Q: What chemical problem does this site on glutaredoxin, from the Terrabacteria group, pose for a nanobody?

A: It mixes greasy and charged side chains on helices, beside loops with polar side chains and exposed backbone. A binder has to cover the greasy parts without leaving buried polar groups short of partners.

Q: Here is the target: MQPHTEEIFVHHQCPHCAGVIEQFKSDHDRFGDAVLLDITDIRNLKTFLEYRDSLAGYKEIVEQGKIGVPSKVIGGTTVEFFDEV

And the starting nanobody: EVQLVESGGRLVRTGGSLRLSCAASGSFFEIDFFGWFRQAPGKEREVVALIYWNNRDTWHADFVKGRFTISRDNAKNTVYLQMNSLKPEDTAVYYCAAMVVTPNVFYWGQGTQVTVSS

Modelled complex:
């Protein structure tokens, strides 16, 4: 994992993720070098689940039984969530 | 709501084989993937195998690769874990999990105990 890499995990059938995906496509400059990783690809799913079980920022999501997308992992350590509209 | 029911866990000898089943039932569900997880006493939960429902793409953890196989039955909403060459370190409660697209929830089964004796 490269430091400073921002990984945005989404599922293209998730309604909240649809908004994030659209923003990523239409206003890509605001996302910088972030990568969009759709968890319908099993390699992205594996990576997401490993973060989901290990990173403190996902602890509440896991305890609540929620999936945790859309979300962003920064530098493999810090988790941020997107506001719902 | 979706209910997951695991079955098939039991005591087996080292080198033995076992097949776990996970059946999903309930109303208004579209399952995106199934997974098998396990947790031994005093250990953290770990992902064992994953399968996407629609395209049957699969993934297996390195510690079980070549020994365990996740599969689905074309019968409805059932997934299996074939466990071969069992070792005492495979002793754990095995949990089935499913991700449901709406409302974006992970569901967990109650767990089934697998015990591998020396």
């Amino acid at each position: 994992m490269q430091p400073h890499t921002e990984e945005i995990f989404v599922h293209h059938q998730c309604p909240h993720c649809a908004g994030v995906i659209e923003q990523f496509k239409s206003d890509h400059d605001r996302f910088g070098d972030a990568v969009l990783l759709d968890i319908t690809d099993i390699r992205n799913l594996k990576t997401f689940l490993e973060y989901r079980d290990s990173l403190a920022g996902y602890k509440e999501i896991v305890e609540q039984g929620k999936i945790g997308v859309p979300s962003k992992v920064i530098g493999g350590t810090t988790v941020e969530f997107f506001d719902e509209v | 709501e979706v209910q997951l029911v695991e079955s098939g866990g039991r005591l087996v000898r080292t080198g033995g084989s076992l097949r776990l089943s996970c059946a999903a039932s309930g109303s208004f569900f579209e399952i995106d993937f199934f997974g098998w997880f396990r947790q031994a006493p005093g250990k953290e939960r770990e992902v064992v195998a994953l399968i996407y429902w629609n395209n049957r793409d699969t993934w297996h953890a390195d510690f079980v690769k070549g020994r365990f196989t996740i599969s689905r039955d074309n019968a409805k909403n059932t997934v299996y874990l074939q466990m071969n060459s069992l070792k005492p370190e495979d002793t754990a409660v095995y949990y089935c999990a499913a991700m449901v697209v709406t409302p974006n929830v992970f569901y967990w089964g109650q767990g089934t105990q697998v015990t591998v004796s020396s």

How should I read the results?

A: Every structure and every verdict on binding is computed, not measured. Residues are numbered sequentially along each chain, not by an antibody scheme.

Q: The first step puts leucine in place of Phe106, in the binder's CDR3. What happens?

A: Predicted binding is about the same, so the start remains the running best. Leucine gives up the ring's packing against target Leu49, Arg52 and Ile67, but keeps the hydrogen bond to target Gly65, which involves only backbone atoms.

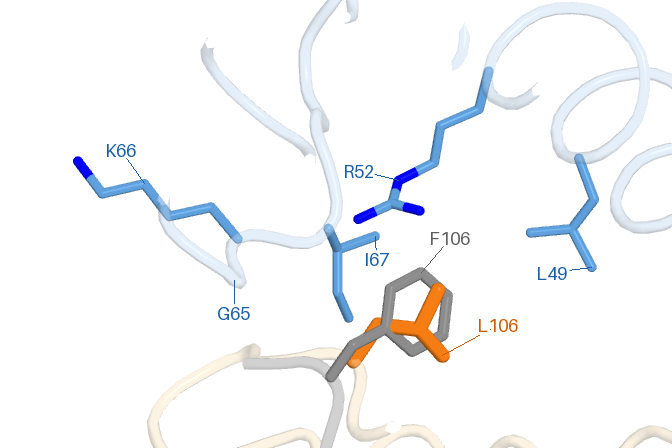
Leucine (orange) in place of Phe106 (gray), with target Leu49, Arg52, Gly65 and Ile67 in blue. Throughout, dashed lines are the polar contacts of just the one model drawn; only those that persist from model to model count as bonds in the text.

Q: What about arginine in place of Asp32 in CDR1, with phenylalanine in place of Trp59 in CDR2?

A: This is expected to be a weaker binder. Asp32 hydrogen-bonds to target His11, and Trp59 lies against target Ile42 and Lys46. The variant cannot be placed reliably, so its contacts are unknown.

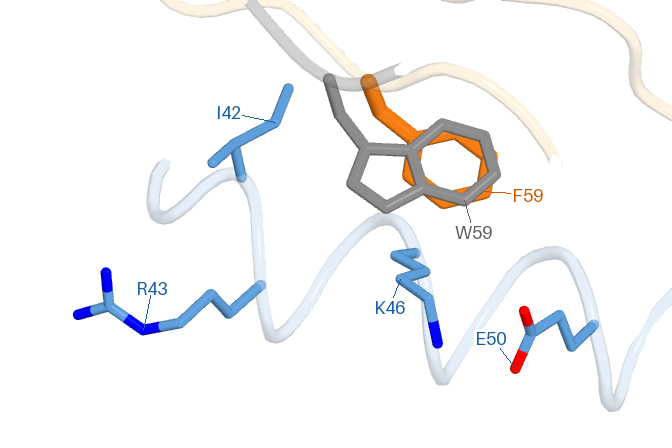
Phenylalanine in place of Trp59, near target Ile42 and Lys46.

Q: And tryptophan in place of Leu50 with valine in place of Asp57, both in CDR2?

A: A weaker binder is expected. Leu50 nestles among target Ile42, Leu45, Lys46 and Leu49, while Asp57 meets that same isoleucine. An indole may be too bulky here, but there is no dependable model of the complex, and neither replacement is isolated.

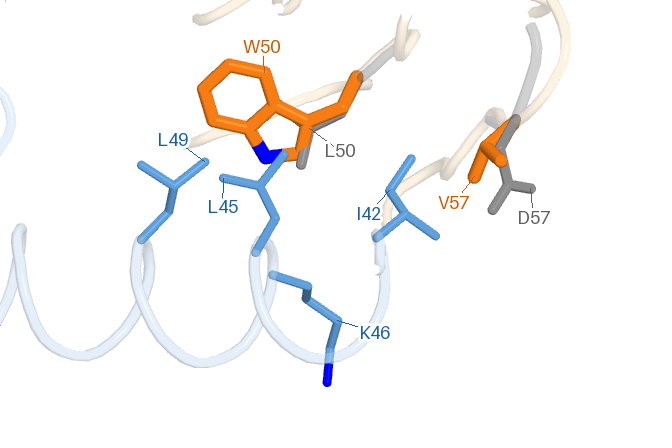
Tryptophan in place of Leu50 and valine in place of Asp57, overlaid on the earlier pose with target Ile42, Leu45, Lys46 and Leu49.

Q: What does arginine in place of Asp32 do alone?

A: Expected binding hardly changes, and the replacement is not kept. Arginine trades the contact with target His11 for a hydrogen bond to target Gln13. This suggests that shrinking Trp59 is the costly part of the earlier pair.

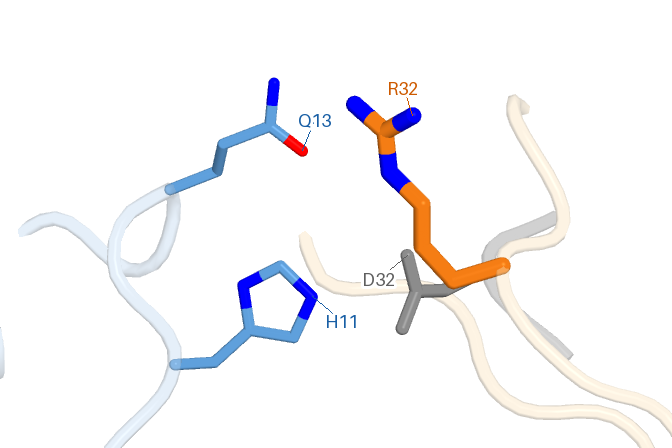
Arginine in place of Asp32, with target His11 and Gln13.

Q: How does tryptophan in place of Asn104, in CDR3, fare?

A: It is expected to be a stronger binder and becomes the running best. Asparagine rests only on target Ile67, whereas the indole also reaches target His11, Gln13 and Cys14. That wider coverage seems to outweigh the packing lost by binder Asp32, Met99 and Val101 against target His11, Ile39 and Gln13, respectively.

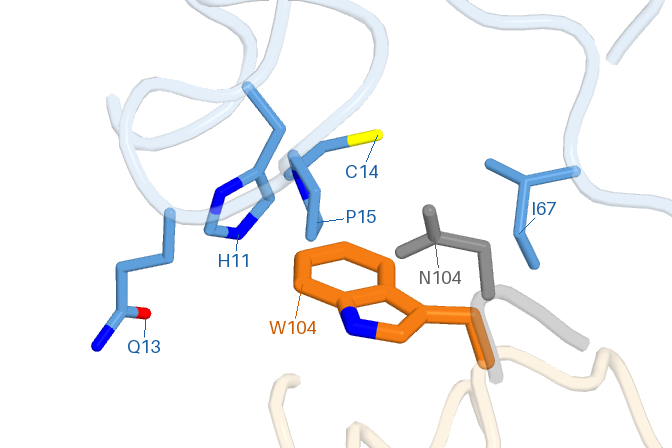
Tryptophan in place of Asn104, with target His11, Gln13, Cys14 and Ile67.

Q: Next come phenylalanine in place of Tyr52 and glutamate in place of Asp57 in CDR2, plus tyrosine in place of Trp104. The result?

A: The prediction is a weaker binder, with no trustworthy pose. Tyr52 hydrogen-bonds to the backbone of target Ile39 and Thr40, which a phenylalanine side chain cannot do. The step also lengthens the acid beside target Ile42 and shrinks the ring at binder position 104, so the cause stays open.

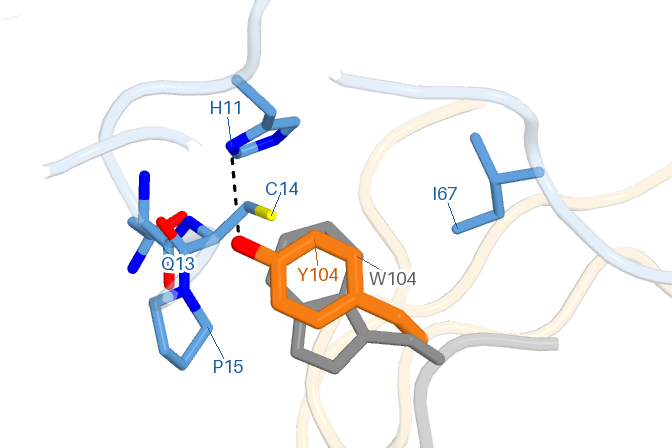
Tyrosine in place of Trp104, with target His11, Gln13, Cys14 and Ile67.

Q: What about glutamine in place of Phe106?

A: That is expected to be a much weaker binder, and its placement is uncertain. The ring lies against target Leu49, Arg52 and Ile67. Since leucine is tolerated in the starting design, the trouble is probably a polar amide in a greasy spot, more than the missing ring.

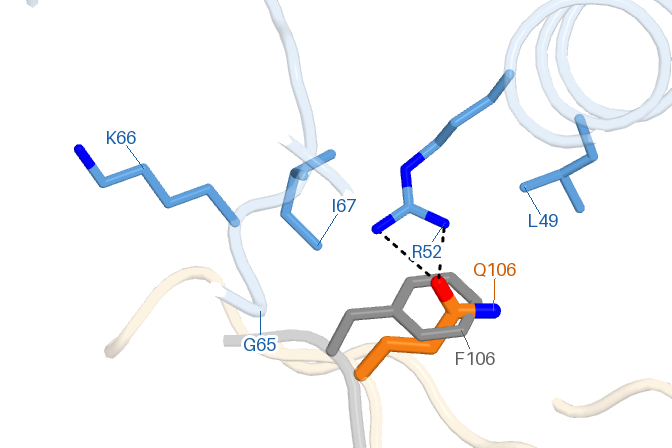
Glutamine in place of Phe106, with target Leu49, Arg52 and Ile67.

Q: And proline in place of Thr58 in CDR2, with tryptophan in place of Phe106?

A: Again a much weaker binder is expected, without a settled pose. Thr58 only grazes target Ile42, but proline could distort the binder's backbone. Tryptophan might also crowd the space by target Leu49 and Ile67 that phenylalanine occupies. The effects cannot be separated.

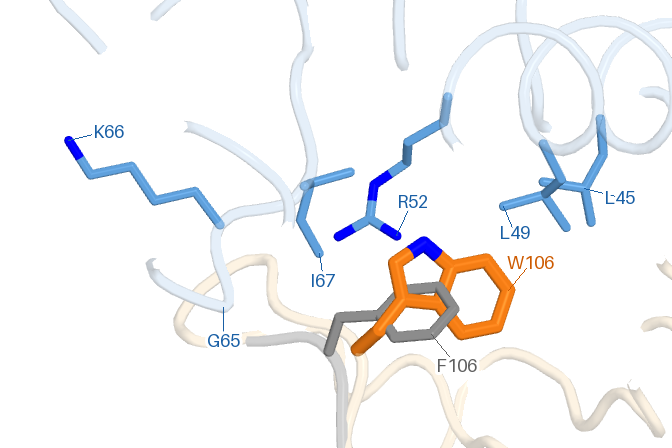
Tryptophan in place of Phe106, overlaid on the earlier pose with target Leu45, Leu49, Arg52 and Ile67.

Q: What follows from asparagine in place of Tyr52, aspartate in place of Trp104 and alanine in place of Val105?

A: This design is expected to be a stronger binder, and all three replacements carry forward. Asp104 gives up the indole's reach to target His11, Gln13 and Cys14, but sits against target Lys66 and Ile67 and hydrogen-bonds to the latter's backbone. Its charge may suit the nearby lysine. Asn52 loses the tyrosine's hydrogen bonds and just brushes target Thr40 and Ile42, while binder position 105 stays marginal.

Elsewhere, binder Phe33 shifts from target Leu49 to Thr40 and Ile42, binder Asp32 regains packing with target His11, and binder Phe106 loses it with target Ile67. No single replacement can take the credit.

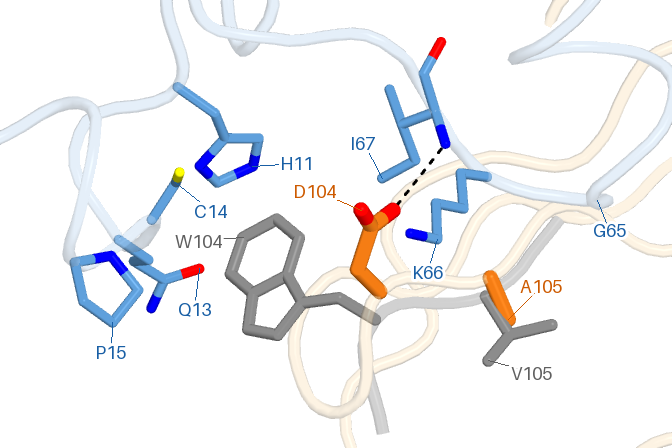
Aspartate in place of Trp104 and alanine in place of Val105, with target His11, Gln13, Gly65, Lys66 and Ile67.

Q: Then asparagine in place of Asp32, with serine in place of Asp57?

A: The expected result is a stronger binder, the new running best. Asn32 hydrogen-bonds to target Gln13 instead of His11, and Ser57, like the aspartate, only skims target Ile42. Binder Phe33 moves from target Ile42 to His11 and Ile39, and binder Met99 from target Ile39 and Leu45 to Leu49. This repacking may help, as may shedding two charges that are costly to strip of water.

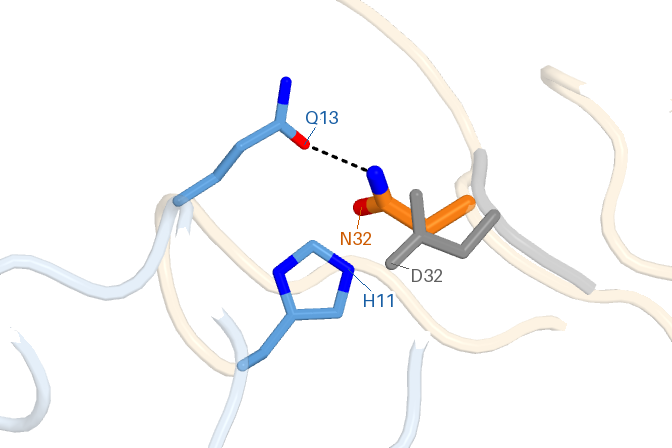
Asparagine in place of Asp32, with target His11 and Gln13.

Q: How about aspartate in place of Trp59, phenylalanine in place of Thr102 in CDR3, and aspartate in place of Phe106?

A: A far weaker binder is predicted, and no reliable complex emerges. Trp59 covers target Ile42 and Lys46, and Phe106 covers target Leu49, Arg52, Lys66 and Ile67. Small acids are probably poor substitutes on these surfaces, despite the positive charges nearby. Phenylalanine also lacks the hydroxyl of Thr102, a residue that bonds to the backbone of target Gln13.

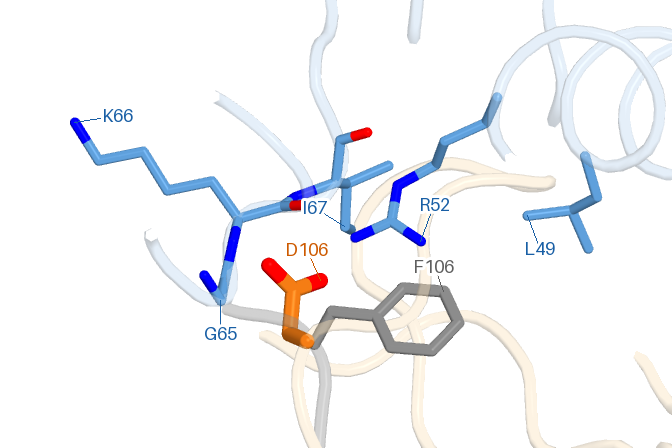
Aspartate in place of Phe106, overlaid on the earlier pose with target Leu49, Arg52, Lys66 and Ile67.

Q: What does valine in place of Trp53, in CDR2, do?

A: It gives what is expected to be a stronger binder, and it is kept. Neither residue makes lasting contact with the target. The only addition is that binder Arg45 comes near target Arg52, a like charge, so the contacts do not explain the gain.

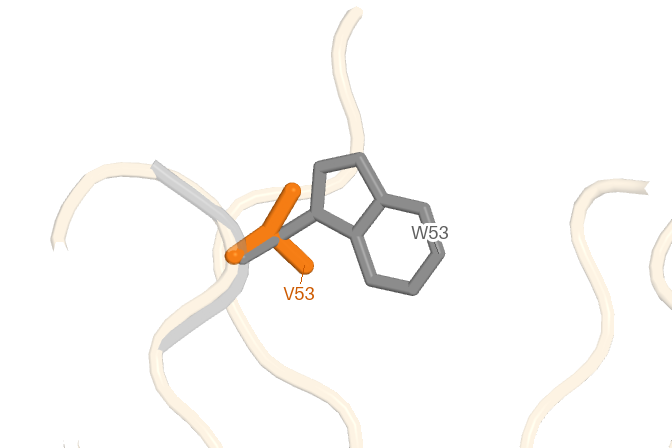
Valine in place of Trp53, with no target residue close enough to draw.

Q: And histidine in place of Leu50, with serine in place of Trp59?

A: This variant is expected to be a much weaker binder and has no well-defined pose. The original residues together cover the target's helical surface from Ile42 to Leu49. Making both more polar plausibly removes that hydrophobic cover, though their shares are unknown.

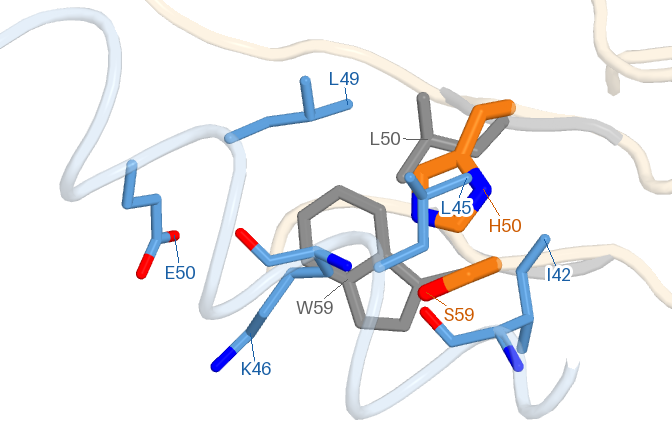
Histidine in place of Leu50 and serine in place of Trp59, overlaid on the earlier pose with target Ile42, Leu45, Lys46 and Leu49.

Q: What about tyrosine in place of Phe34, in CDR1?

A: Predicted binding is essentially unchanged, so phenylalanine stays. Neither ring steadily touches the target, leaving the added hydroxyl no evident partner there.

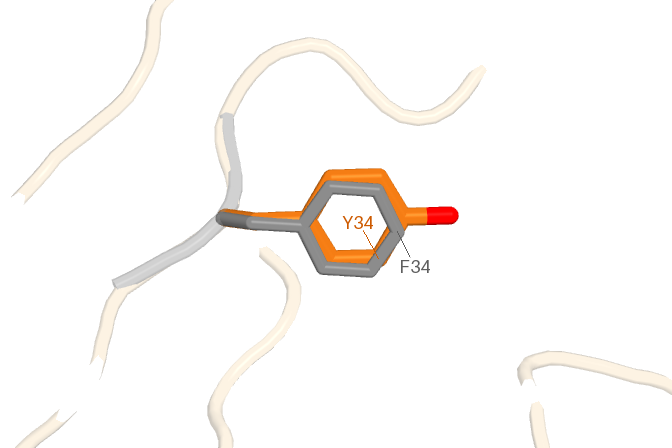
Tyrosine in place of Phe34, with no target residue near enough to show.

Q: And phenylalanine in place of Leu50?

A: A much weaker binder is expected. The ring still meets target Leu45 and Leu49 but loses Ile42 and Lys46. Binder Met99 picks up target Leu45, while binder Phe33 and Phe106 lose target Thr40 and Lys66, respectively. Greasiness alone appears insufficient: branched leucine probably fits this helix better than a flat ring.

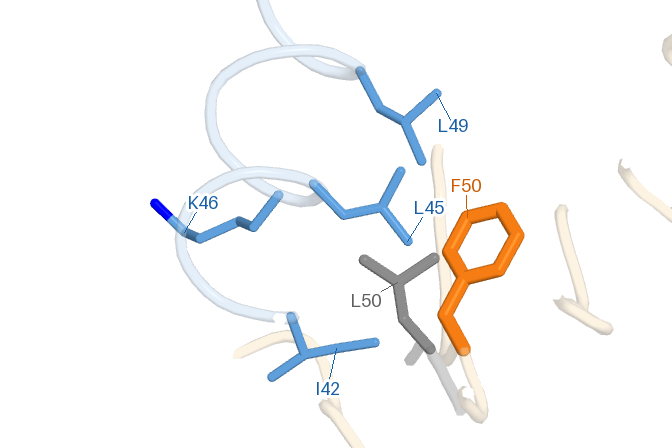
Phenylalanine in place of Leu50, with target Ile42, Leu45, Lys46 and Leu49.

Q: What comes of leucine in place of Thr102?

A: It is expected to bind about equally well, and the running best stands. A hydrogen bond to the backbone of target Gln13 gives way to packing against target Pro15, apparently an even trade.

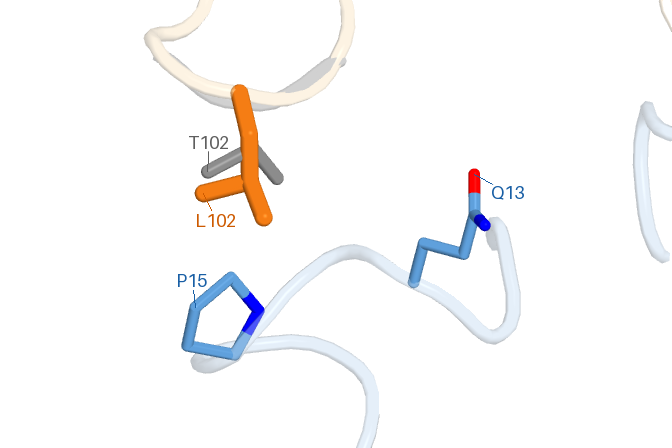
Leucine in place of Thr102, with target Gln13 and Pro15.

Q: How about glutamine in place of Ser57, leucine in place of Val101 in CDR3, and methionine in place of Asp104?

A: The prediction is a far weaker binder. Gln57 gains packing against target Ile42, but Leu101 only brushes target His11 and Gln13, where valine sits against both and Cys14. Met104 touches target Cys14 and Ile67, yet loses aspartate's backbone hydrogen bond and its contact with target Lys66. Other contacts shift too, with binder Asn32 switching from target Gln13 to His11. The CDR3 losses are plausible causes, though neither is isolated.

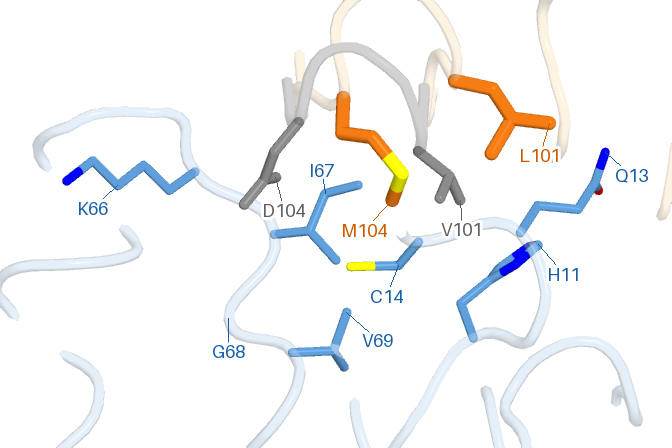
Methionine in place of Asp104 and leucine in place of Val101, with target His11, Gln13, Cys14, Lys66 and Ile67.

Q: And serine in place of Asn55 in CDR2, together with leucine in place of Thr102?

A: A comparable binder is expected, so neither is kept. Serine loses a faint touch on target Thr40, and leucine again swaps the bond to target Gln13 for contact with Pro15. Binder Asn55 therefore seems to contribute little.

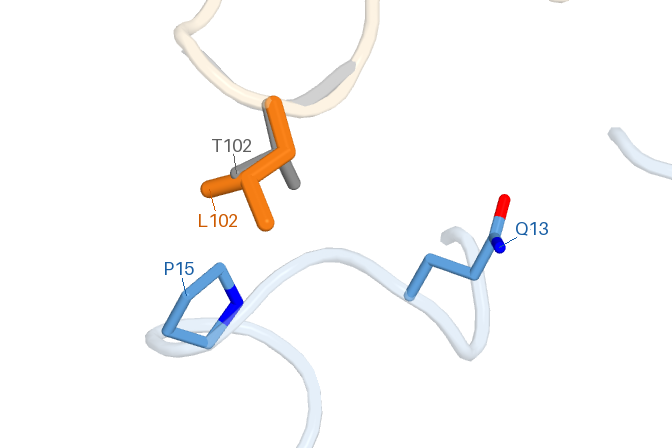
Leucine in place of Thr102, beside target Gln13 and Pro15.

Q: Which design is best overall?

A: The one reached with valine in place of Trp53: EVQLVESGGRLVRTGGSLRLSCAASGSFFEINFFGWFRQAPGKEREVVALINVNNRSTWHADFVKGRFTISRDNAKNTVYLQMNSLKPEDTAVYYCAAMVVTPDAFYWGQGTQVTVSS

It differs from the start by carrying Asn32, Asn52, Val53, Ser57, Asp104 and Ala105. It is expected to be a much stronger binder, and its interface is modelled with confidence.

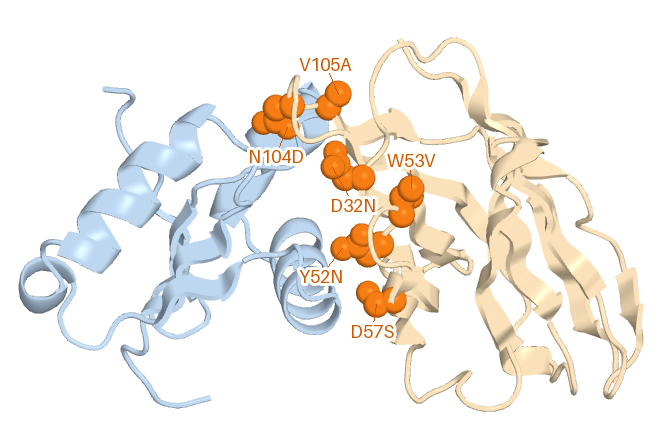
The final complex, with the target pale blue, the binder pale orange and side chains that differ from the start as orange spheres.

Q: So what does this target want from a binder?

A: The predictions favor well-fitted hydrophobic cover over target Ile42, Leu45, Leu49 and Ile67. On the binder, that means leucine at 50, probably tryptophan at 59, and phenylalanine at 106, where leucine is tolerated in the starting design. Binder Phe33 and Met99 add packing, and framework Arg45 forms a salt bridge with target Asp53, though no step tests these.

Along the target's loops, the favored design uses compact side chains. Binder Asn32 hydrogen-bonds to target Gln13, and binder Asn52, Thr102 and Asp104 to the backbone of target Thr40, Gln13 and Ile67, respectively. Binder Val101 packs beside target Cys14, and position 102 also accepts leucine. Most of the evidence here comes from combined replacements.

The predictions most clearly disfavor phenylalanine at binder position 50 and glutamine at 106. Combined steps also warn against other rings at 50, smaller or polar residues at 59, and aspartate or tryptophan at 106.